The target is histidinol-phosphate transaminase, or one domain of it.

Target sequence: MQVKDALVGERRRLMAALADVPYLEPYPSHANFILCKVQGRDAKGVKDALANKGIMVRHYAKKELSGFIRISVGKPEHTDALLEALHSI

Starting nanobody, numbered sequentially along the chain: QVQLQESGGGLVQPGGSLRLSCAASGTILSLYEMGWYRQAPGKERELVASISRRGNIVYAESVEGRFTISRDNVKNTLYLQMNSLKPEDTAMYYCRDSRPSSWGQGTQVTVSS

Modelled complex:
């Protein structure tokens, strides 16, 4: 249960920060990840650009999901590194 | 390197107030988001409050309405005003800077009758 409080708090922080990334539209989540629609850019390209900076997100080739990336909720250091990368690509 | 030093913790009765301060040194130009986290024994660190460069604020649900985060960019200092304190607020409180990613040493807050 203690892990749940840390997850929920960091998810709130991540969700708020993702809303400020102009090429992402984050979807509300009650899980340990946030699904984001990628706008005005190729979603696979965003995944690959983040990977080049050491940031791993998930992208699915399925047609219905190909415009999305899935971002795990992690430790605060991970959130910060992810956001820095998102604003640099 | 950014160095963060918390102060203002202590022992307080339920319903009381404390004001935490976090003095930052290093570079303010790289500061995008700062925040307060807390860790009670046996628990993971959890977000308490964060404030973005533009002043956008996020609070943990458990502290919303009771705690207020603020920042003085001239003094390079982050504050946390804690009102209506409860025993469940007992924890080590850490200041965090997101750019570069760094933590302070922590200041203990104990809410007990």
């Amino acid at each position: 249960m203690q892990v749940k409080d840390a997850l929920v708090g960091e998810r709130r922080r991540l969700m708020a920060a993702l809303a400020d990334v102009p090429y992402l539209e984050p979807y509300p989540s009650h899980a340990n990840f946030i699904l984001c629609k990628v706008q005005g850019r190729d979603a696979k390209g965003v995944k690959d650009a983040l990977a080049n900076k050491g940031i791993m997100v998930r992208h699915y080739a399925k047609k219905e999901l190909s415009g999305f990336i899935r971002i795990s909720v992690g430790k605060p250091e991970h959130t910060d590194a992810l956001l820095e990368a998102l604003h640099s690509i | 390197q950014v160095q963060l030093q918390e102060s203002g913790g202590g022992l307080v009765q339920p319903g009381g107030s404390l004001r935490l301060s976090c003095a930052a040194s290093g570079t303010i130009l790289s500061l995008y988001e700062m925040g307060w986290y807390r860790q009670a024994p046996g628990k993971e660190r959890e977000l308490v409050a964060s404030i973005s460069r533009r002043g956008n604020i996020v609070y943990a649900e458990s502290v919303e309405g009771r705690f207020t985060i603020s920042r003085d960019n001239v003094k390079n200092t982050l504050y946390l005003q804690m009102n209506s304190l409860k025993p469940e607020d007992t924890a080590m409180y850490y200041c965090r800077d997101s750019r570069p990613s760094s933590w302070g040493q922590g200041t203990q807050v104990t809410v007990s009758s």

All structures and binding outcomes here are computed, and none comes from an assay.

The first variant, serine 50 to leucine in the binder's CDR2, is annotated as sharply affinity-lowering in the prediction. Ser50 only grazes target Arg13, and with leucine there the nanobody cannot be placed reliably on the target. A branched hydrophobic side chain may be a poor neighbour for that arginine. The starting design remains the incumbent.

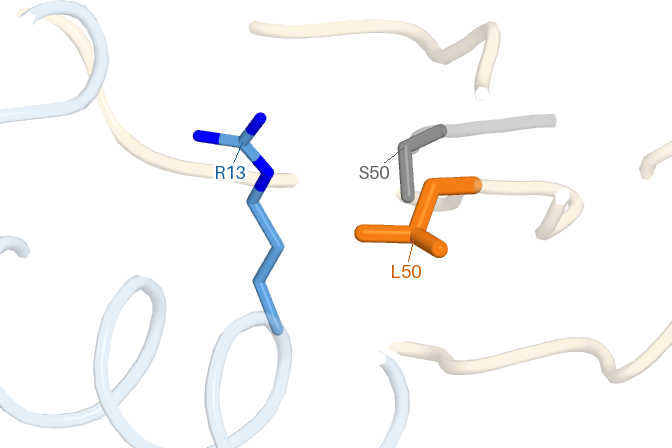
Serine 50 to leucine near target Arg13, with the old side chain in gray, the new one in orange and target residues in blue. Dashes in these pictures mark polar contacts in a single prediction; the text counts only contacts that most of the models share.

By the model's reckoning, the variant combining glutamate 33 to valine in CDR1 with proline 100 to isoleucine in CDR3 is a far weaker binder than the incumbent. Glu33 forms a salt bridge with target Arg13, while Pro100 has no lasting contact. The variant's binding mode is uncertain, and the effects of the two mutations cannot be separated. Both are discarded.

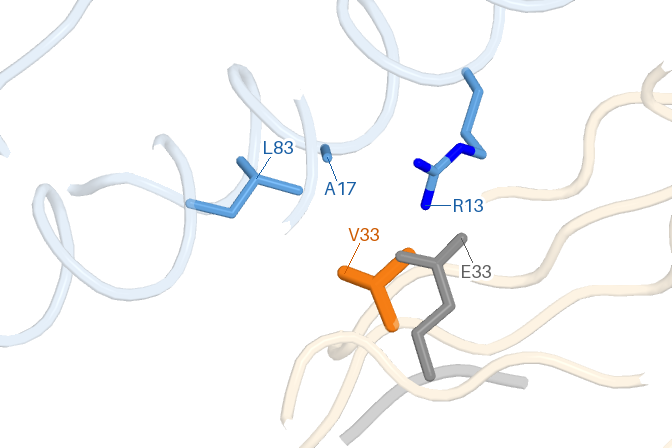
Glutamate 33 to valine, with target Arg13, Ala17 and Leu83.

Should glutamate 33 be changed to aspartate, recognition of the target is predicted to improve. The shorter acid gives up the salt bridge to target Arg13 and makes no consistent contact itself. However, binder Ser50 and Val58 now rest against Arg13, and binder Arg53 pairs with target Glu84. Shortening the side chain may let CDR2 settle closer. This variant becomes the incumbent.

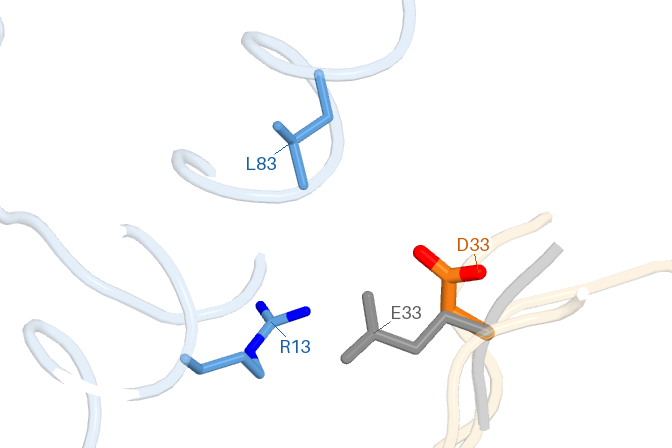
Glutamate 33 to aspartate, with target Arg13 and Leu83.

The predicted outcome of serine 50 to leucine on this new background is a large loss of target engagement. Ser50 now lies against target Arg13, and replacing it again leaves the complex without a dependable model. Leucine thus fares badly with either acid at position 33, and the serine stays.

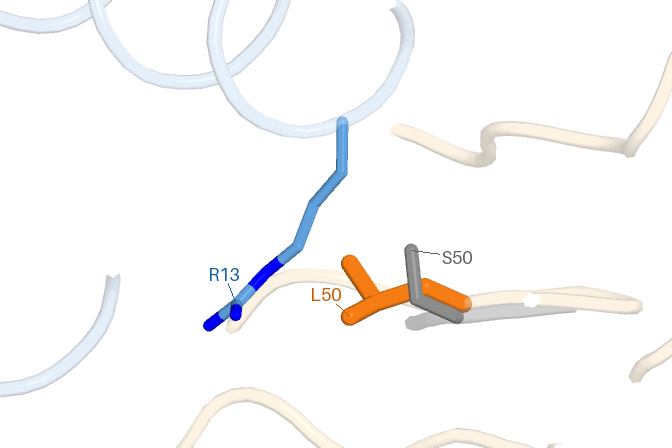
Serine 50 to leucine in the Asp33 background, with target Arg13.

The variant with aspartate 33 to glutamate and serine 101 to glycine in CDR3 is annotated as lowering predicted affinity. Glu33 recovers its salt bridge to target Arg13 but also approaches the like-charged Asp80. The binder's Arg53 loses target Glu84, and its Val58 loses Arg13. Gly101 gives up the serine's faint contact with target Glu77. Either mutation could be responsible, and neither is kept.

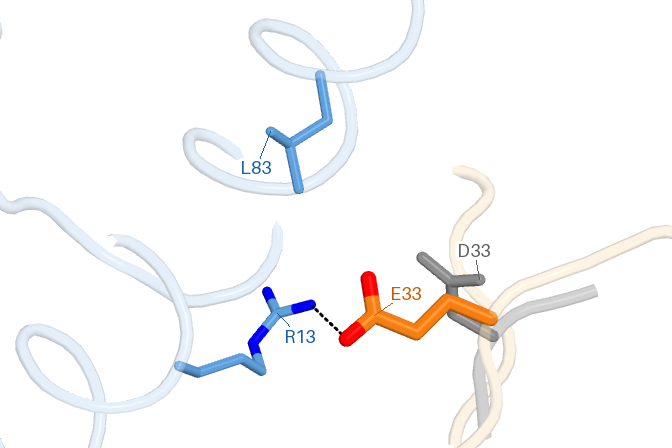
Aspartate 33 to glutamate, with target Arg13 and Leu83.

By the model's reckoning, arginine 96 to histidine in CDR3 gives a stronger binder than the incumbent. Arg96 contacts target Pro76 and forms salt bridges with Glu77 and Asp80, but its positive charge also sits near Arg13. His96 hydrogen-bonds to Asp80, and binder Ser101 now does so too. Relief of the repulsion, together with these bonds, plausibly outweighs the lost salt bridges and the departure of binder Arg53 and Arg99 from target Glu84. His96 is carried forward.

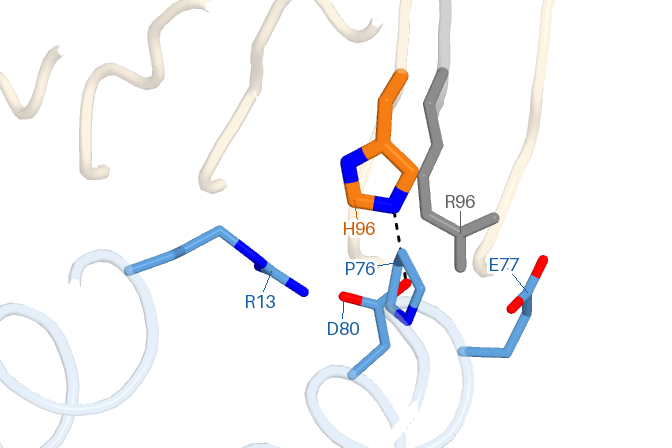
Arginine 96 to histidine, with target Arg13, Pro76, Glu77 and Asp80.

Should valine 58 in CDR2 be changed to glutamate, recognition is expected to deteriorate severely. Both side chains lie against target Arg12, but the glutamate forms no salt bridge with it. Binder Asn56 gains a hydrogen bond to the backbone of target Ala16, while binder Asp33 comes close to the like-charged Asp20. That repulsion and the cost of partly burying an unpaired charge may explain the result. Val58 is retained.

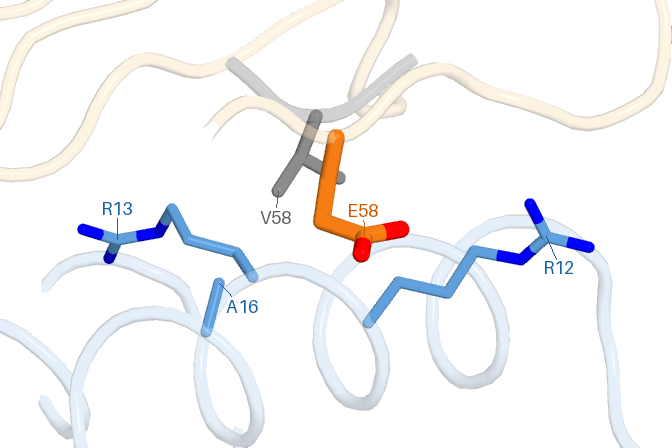
Valine 58 to glutamate, with target Arg12, Arg13 and Ala16.

The computed outcome of tyrosine 32 to tryptophan together with aspartate 33 to tyrosine, both in CDR1, is improved engagement. Previously, Tyr32 makes no persistent contact and Asp33 merely brushes target Ala17 and Leu83. Trp32 now meets target His87, while Tyr33 lies across Ala17, Asp20 and Leu83 and hydrogen-bonds to His87. The aromatic rings appear to cover a partly hydrophobic helical surface that was little used. Their separate contributions are unknown, and both enter the incumbent.

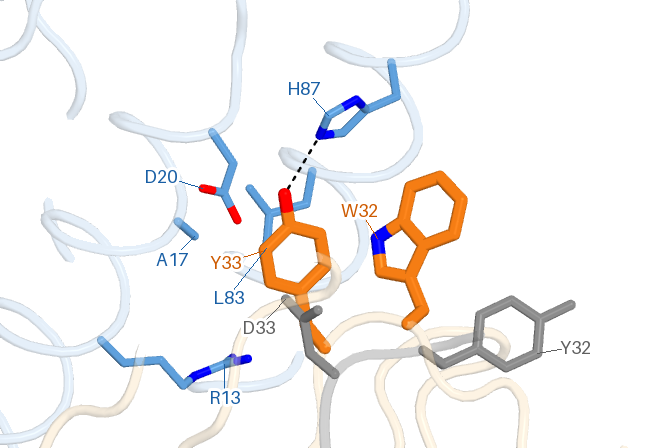
Aspartate 33 to tyrosine and tyrosine 32 to tryptophan, with target Arg13, Ala17, Asp20, Leu83 and His87.

Variant serine 101 to glycine is annotated as affinity-lowering by the model. Ser101 sits against target Asp80 and hydrogen-bonds to it, whereas glycine, with no hydroxyl to offer, is left with only a marginal contact. Because the mutation is made alone this time, it suggests that the serine is useful in the His96 background. Ser101 stays.

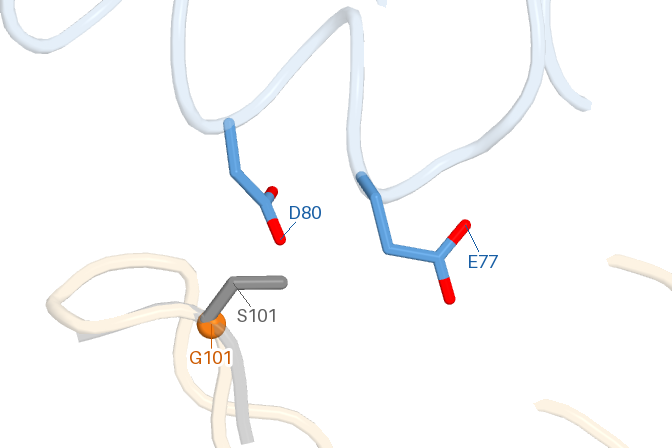
Serine 101 to glycine, with target Glu77 and Asp80.

By the model's reckoning, the variant with serine 52 to isoleucine in CDR2 and serine 98 to threonine in CDR3 is about as good a binder as the incumbent. Ile52 extends the serine's slight contact with target Asp20 into packing against Ala16, Ala17 and Asp20. Thr98 keeps its predecessor's contact with target Asp80 and adds hydrogen bonds to Asp80 and Arg13. Binder Arg53 and Arg54, however, lose target His87 and Asp20 respectively, which may cancel the gains. Neither mutation is adopted.

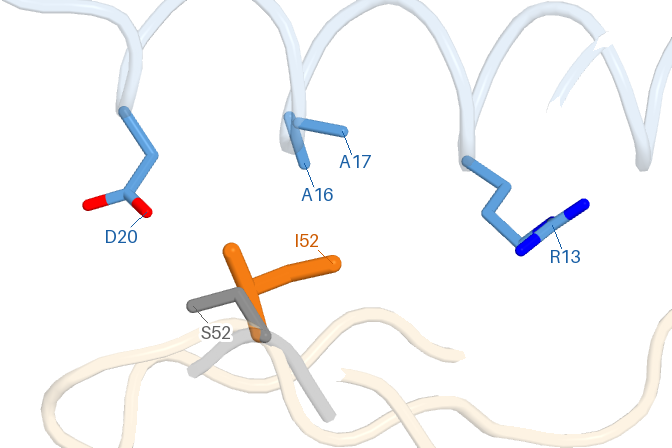
Serine 52 to isoleucine, with target Arg13, Ala16, Ala17 and Asp20.

Should serine 50 to glutamine and arginine 54 to lysine be introduced together in CDR2, recognition is predicted to continue essentially unaltered. Gln50 preserves the contact with target Arg13 and adds a hydrogen bond, and Lys54 rests on target Asp20 as the arginine does. Binder Ser98 also gains hydrogen bonds to target Arg13 and Asp80, without net benefit. Tolerance of glutamine suggests that leucine's difficulty at position 50 involves shape or polarity more than size alone. The incumbent is unchanged.

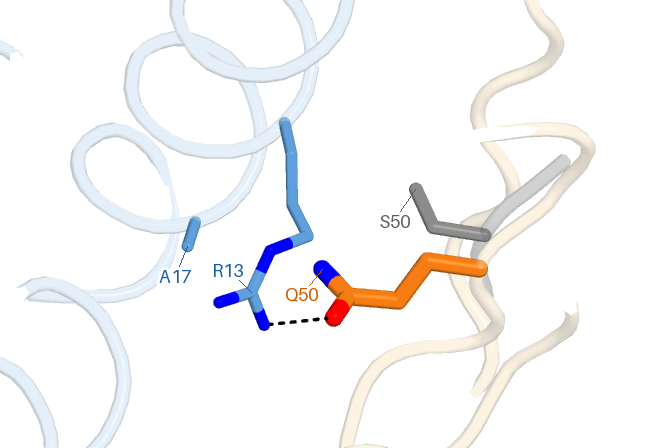
Serine 50 to glutamine, with target Arg13 and Ala17.

The modelled outcome of tyrosine 33 to valine is a large loss of engagement. The tyrosine's contacts with target Ala17, Asp20, Leu83 and His87 give way to contact with Arg13 only. Binder Arg53 and Arg54 gain backbone hydrogen bonds with target Asp20, but Arg53 leaves His87, and binder Glu64 loses its salt bridge to target Arg12. Hydrophobicity alone seems insufficient here without the tyrosine's reach and hydroxyl. Tyr33 is kept.

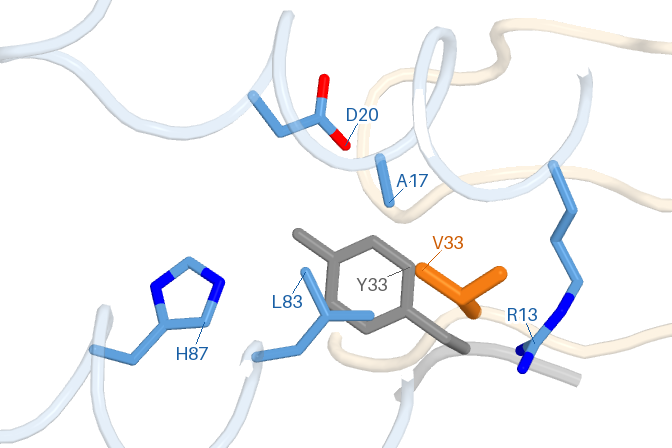
Tyrosine 33 to valine, with target Arg13, Ala17, Asp20, Leu83 and His87.

The variant combining serine 50 to lysine, arginine 53 to histidine and serine 98 to lysine is annotated as greatly lowering predicted affinity. The original residues contact target Arg13, His87 and Asp80, respectively, and the variant yields no trustworthy arrangement of the complex. Placing lysines near Arg13 could cause repulsion or crowding, but no single mutation can be blamed. None is retained.

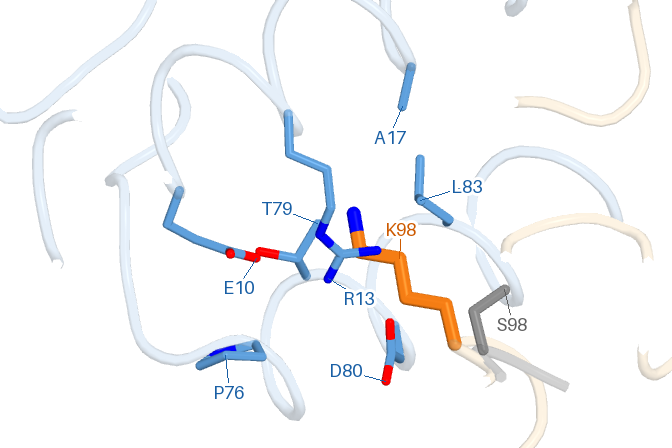
Serine 98 to lysine, overlaid on the earlier design's pose, with target residues including Glu10, Arg13 and Asp80.

By the model's reckoning, serine 98 to glycine gives roughly as good a binder as the incumbent. Contact with target Asp80 becomes slight, while neighbouring binder Arg99 regains contact with target Glu84. The serine side chain appears dispensable here, unlike that of Ser101, although both adjoin Asp80. The incumbent stands.

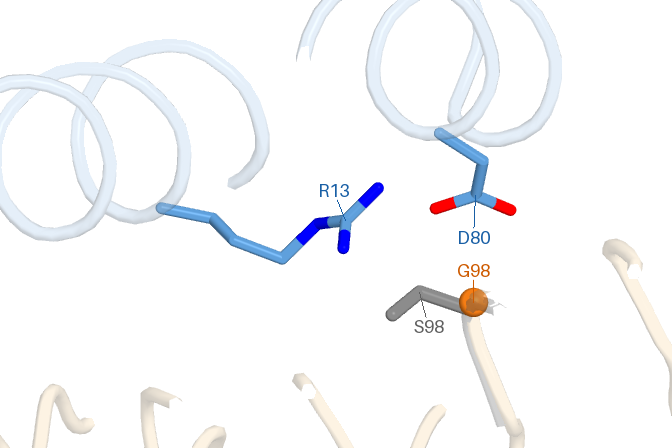
Serine 98 to glycine, with target Arg13 and Asp80.

Should asparagine 56 in CDR2 be changed to arginine, recognition is expected to remain about the same. Asn56 scarcely reaches target Asp20, whereas the longer arginine lies along Ala16 and forms a salt bridge with Asp20. The charges are complementary, so the contacts do not explain the lack of a clear gain. The variant does not displace the incumbent.

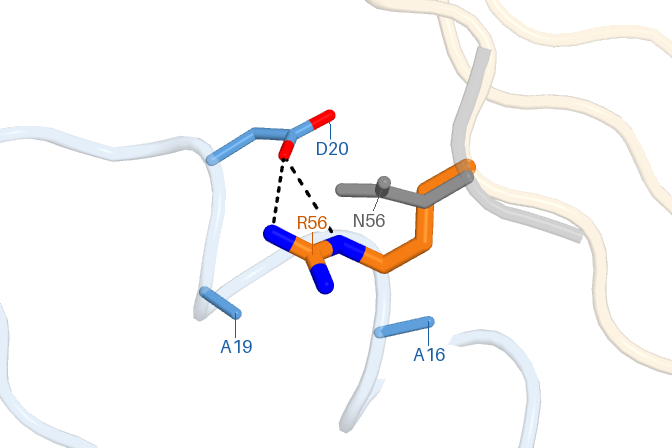
Asparagine 56 to arginine, with target Ala16, Ala19 and Asp20.

The predicted outcome of combining serine 52 to glycine, asparagine 56 to arginine and serine 98 to glycine is improved engagement. Gly52 drops the serine's weak contact with target Asp20, and Arg56 again meets Ala16 and pairs with Asp20. Gly98 loosens its contact with target Asp80 as binder Arg99 reaches Glu84. Arg56 and Gly98 each make little difference alone, and Gly52 is not tested separately, so the gain may come from Gly52 or from the combination. The glycines may let the loops seat more comfortably. All three are carried forward.

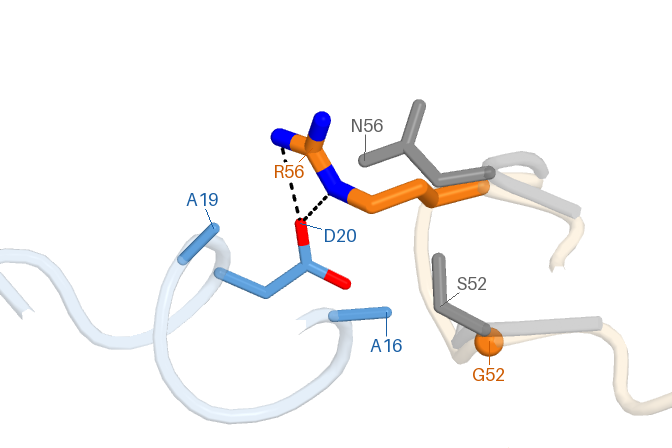
Asparagine 56 to arginine and serine 52 to glycine, with target Ala16, Ala19 and Asp20.

The variant with tyrosine 33 to serine, histidine 96 to glycine and serine 101 to glycine is annotated as strongly affinity-lowering in the computation. It removes the ring that contacts target Ala17, Leu83 and His87, along with the side chains that hydrogen-bond to Asp80. No well-defined complex emerges. Stripping both patches is a plausible cause, though each mutation's share is unknown, and the incumbent is kept.

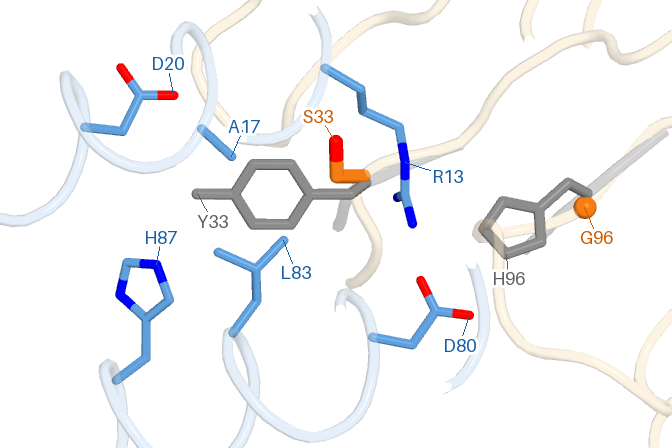
Tyrosine 33 to serine and histidine 96 to glycine, overlaid on the earlier design's pose, with target residues including Ala17, Asp80, Leu83 and His87.

By the model's reckoning, histidine 96 to serine gives a far weaker binder than the incumbent. His96 hydrogen-bonds to target Asp80, and with serine in its place the nanobody's position on the target becomes uncertain. Serine can also donate a hydrogen bond, but is probably too short to reach Asp80 or fill the space that histidine and arginine occupy. His96 remains.

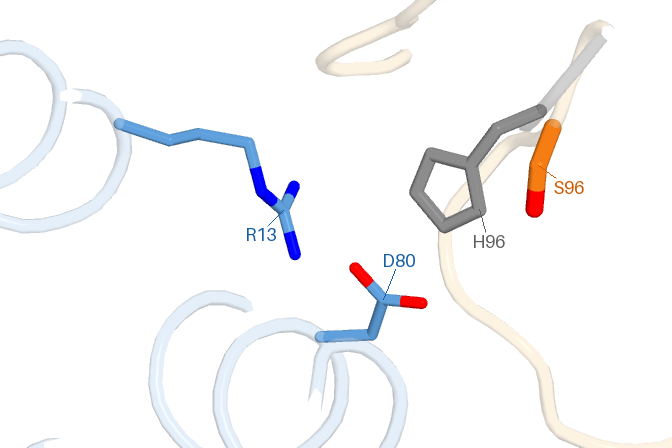
Histidine 96 to serine, overlaid on the earlier design's pose, with target Arg13 and Asp80.

The best design overall carries Trp32, Tyr33, Gly52, Arg56, His96 and Gly98. It is predicted to bind far better than the starting nanobody, and its interface is modelled with confidence.

Final sequence: QVQLQESGGGLVQPGGSLRLSCAASGTILSLWYMGWYRQAPGKERELVASIGRRGRIVYAESVEGRFTISRDNVKNTLYLQMNSLKPEDTAMYYCHDGRPSSWGQGTQVTVSS

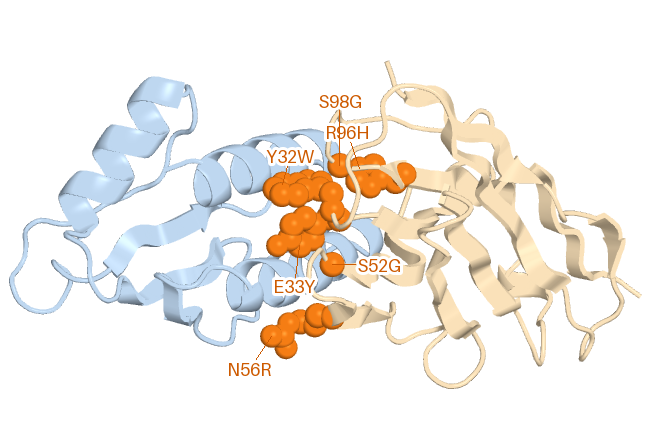
The whole final complex, with the target in pale blue, the binder in pale orange and side chains that differ from the start as orange spheres.

Against this largely helical site, the predictions favor tyrosine at binder position 33, covering target Ala17 and Leu83 and hydrogen-bonding to His87, with Trp32 alongside at Glu84 and His87. Target Asp80 is best served by the hydrogen-bond donors His96 and Ser101. Position 50 suits an uncharged polar residue beside target Arg13, and position 58 favors valine over glutamate against Arg12 and Ala16. Arg56 complements target Asp20, but shows a benefit only in combination with Gly52 and Gly98.

The binder's framework supports these loops through residues that are never varied, so their importance is untested. Tyr37 hydrogen-bonds to target Glu10 and Arg13, Leu47 covers Gly9 and Arg13, Glu44 and Glu64 pair with Lys4 and Arg12 respectively, and Trp103 meets Pro76 and Glu77.

The predictions argue against leucine at 50, glutamate at 58, valine at 33, serine at 96 and glycine at 101, and less directly against positive charge close to target Arg13. Extra salt bridges and hydrogen bonds do not reliably raise predicted affinity, so the favored side chains are those that fit their own patch without unsettling the contacts around it.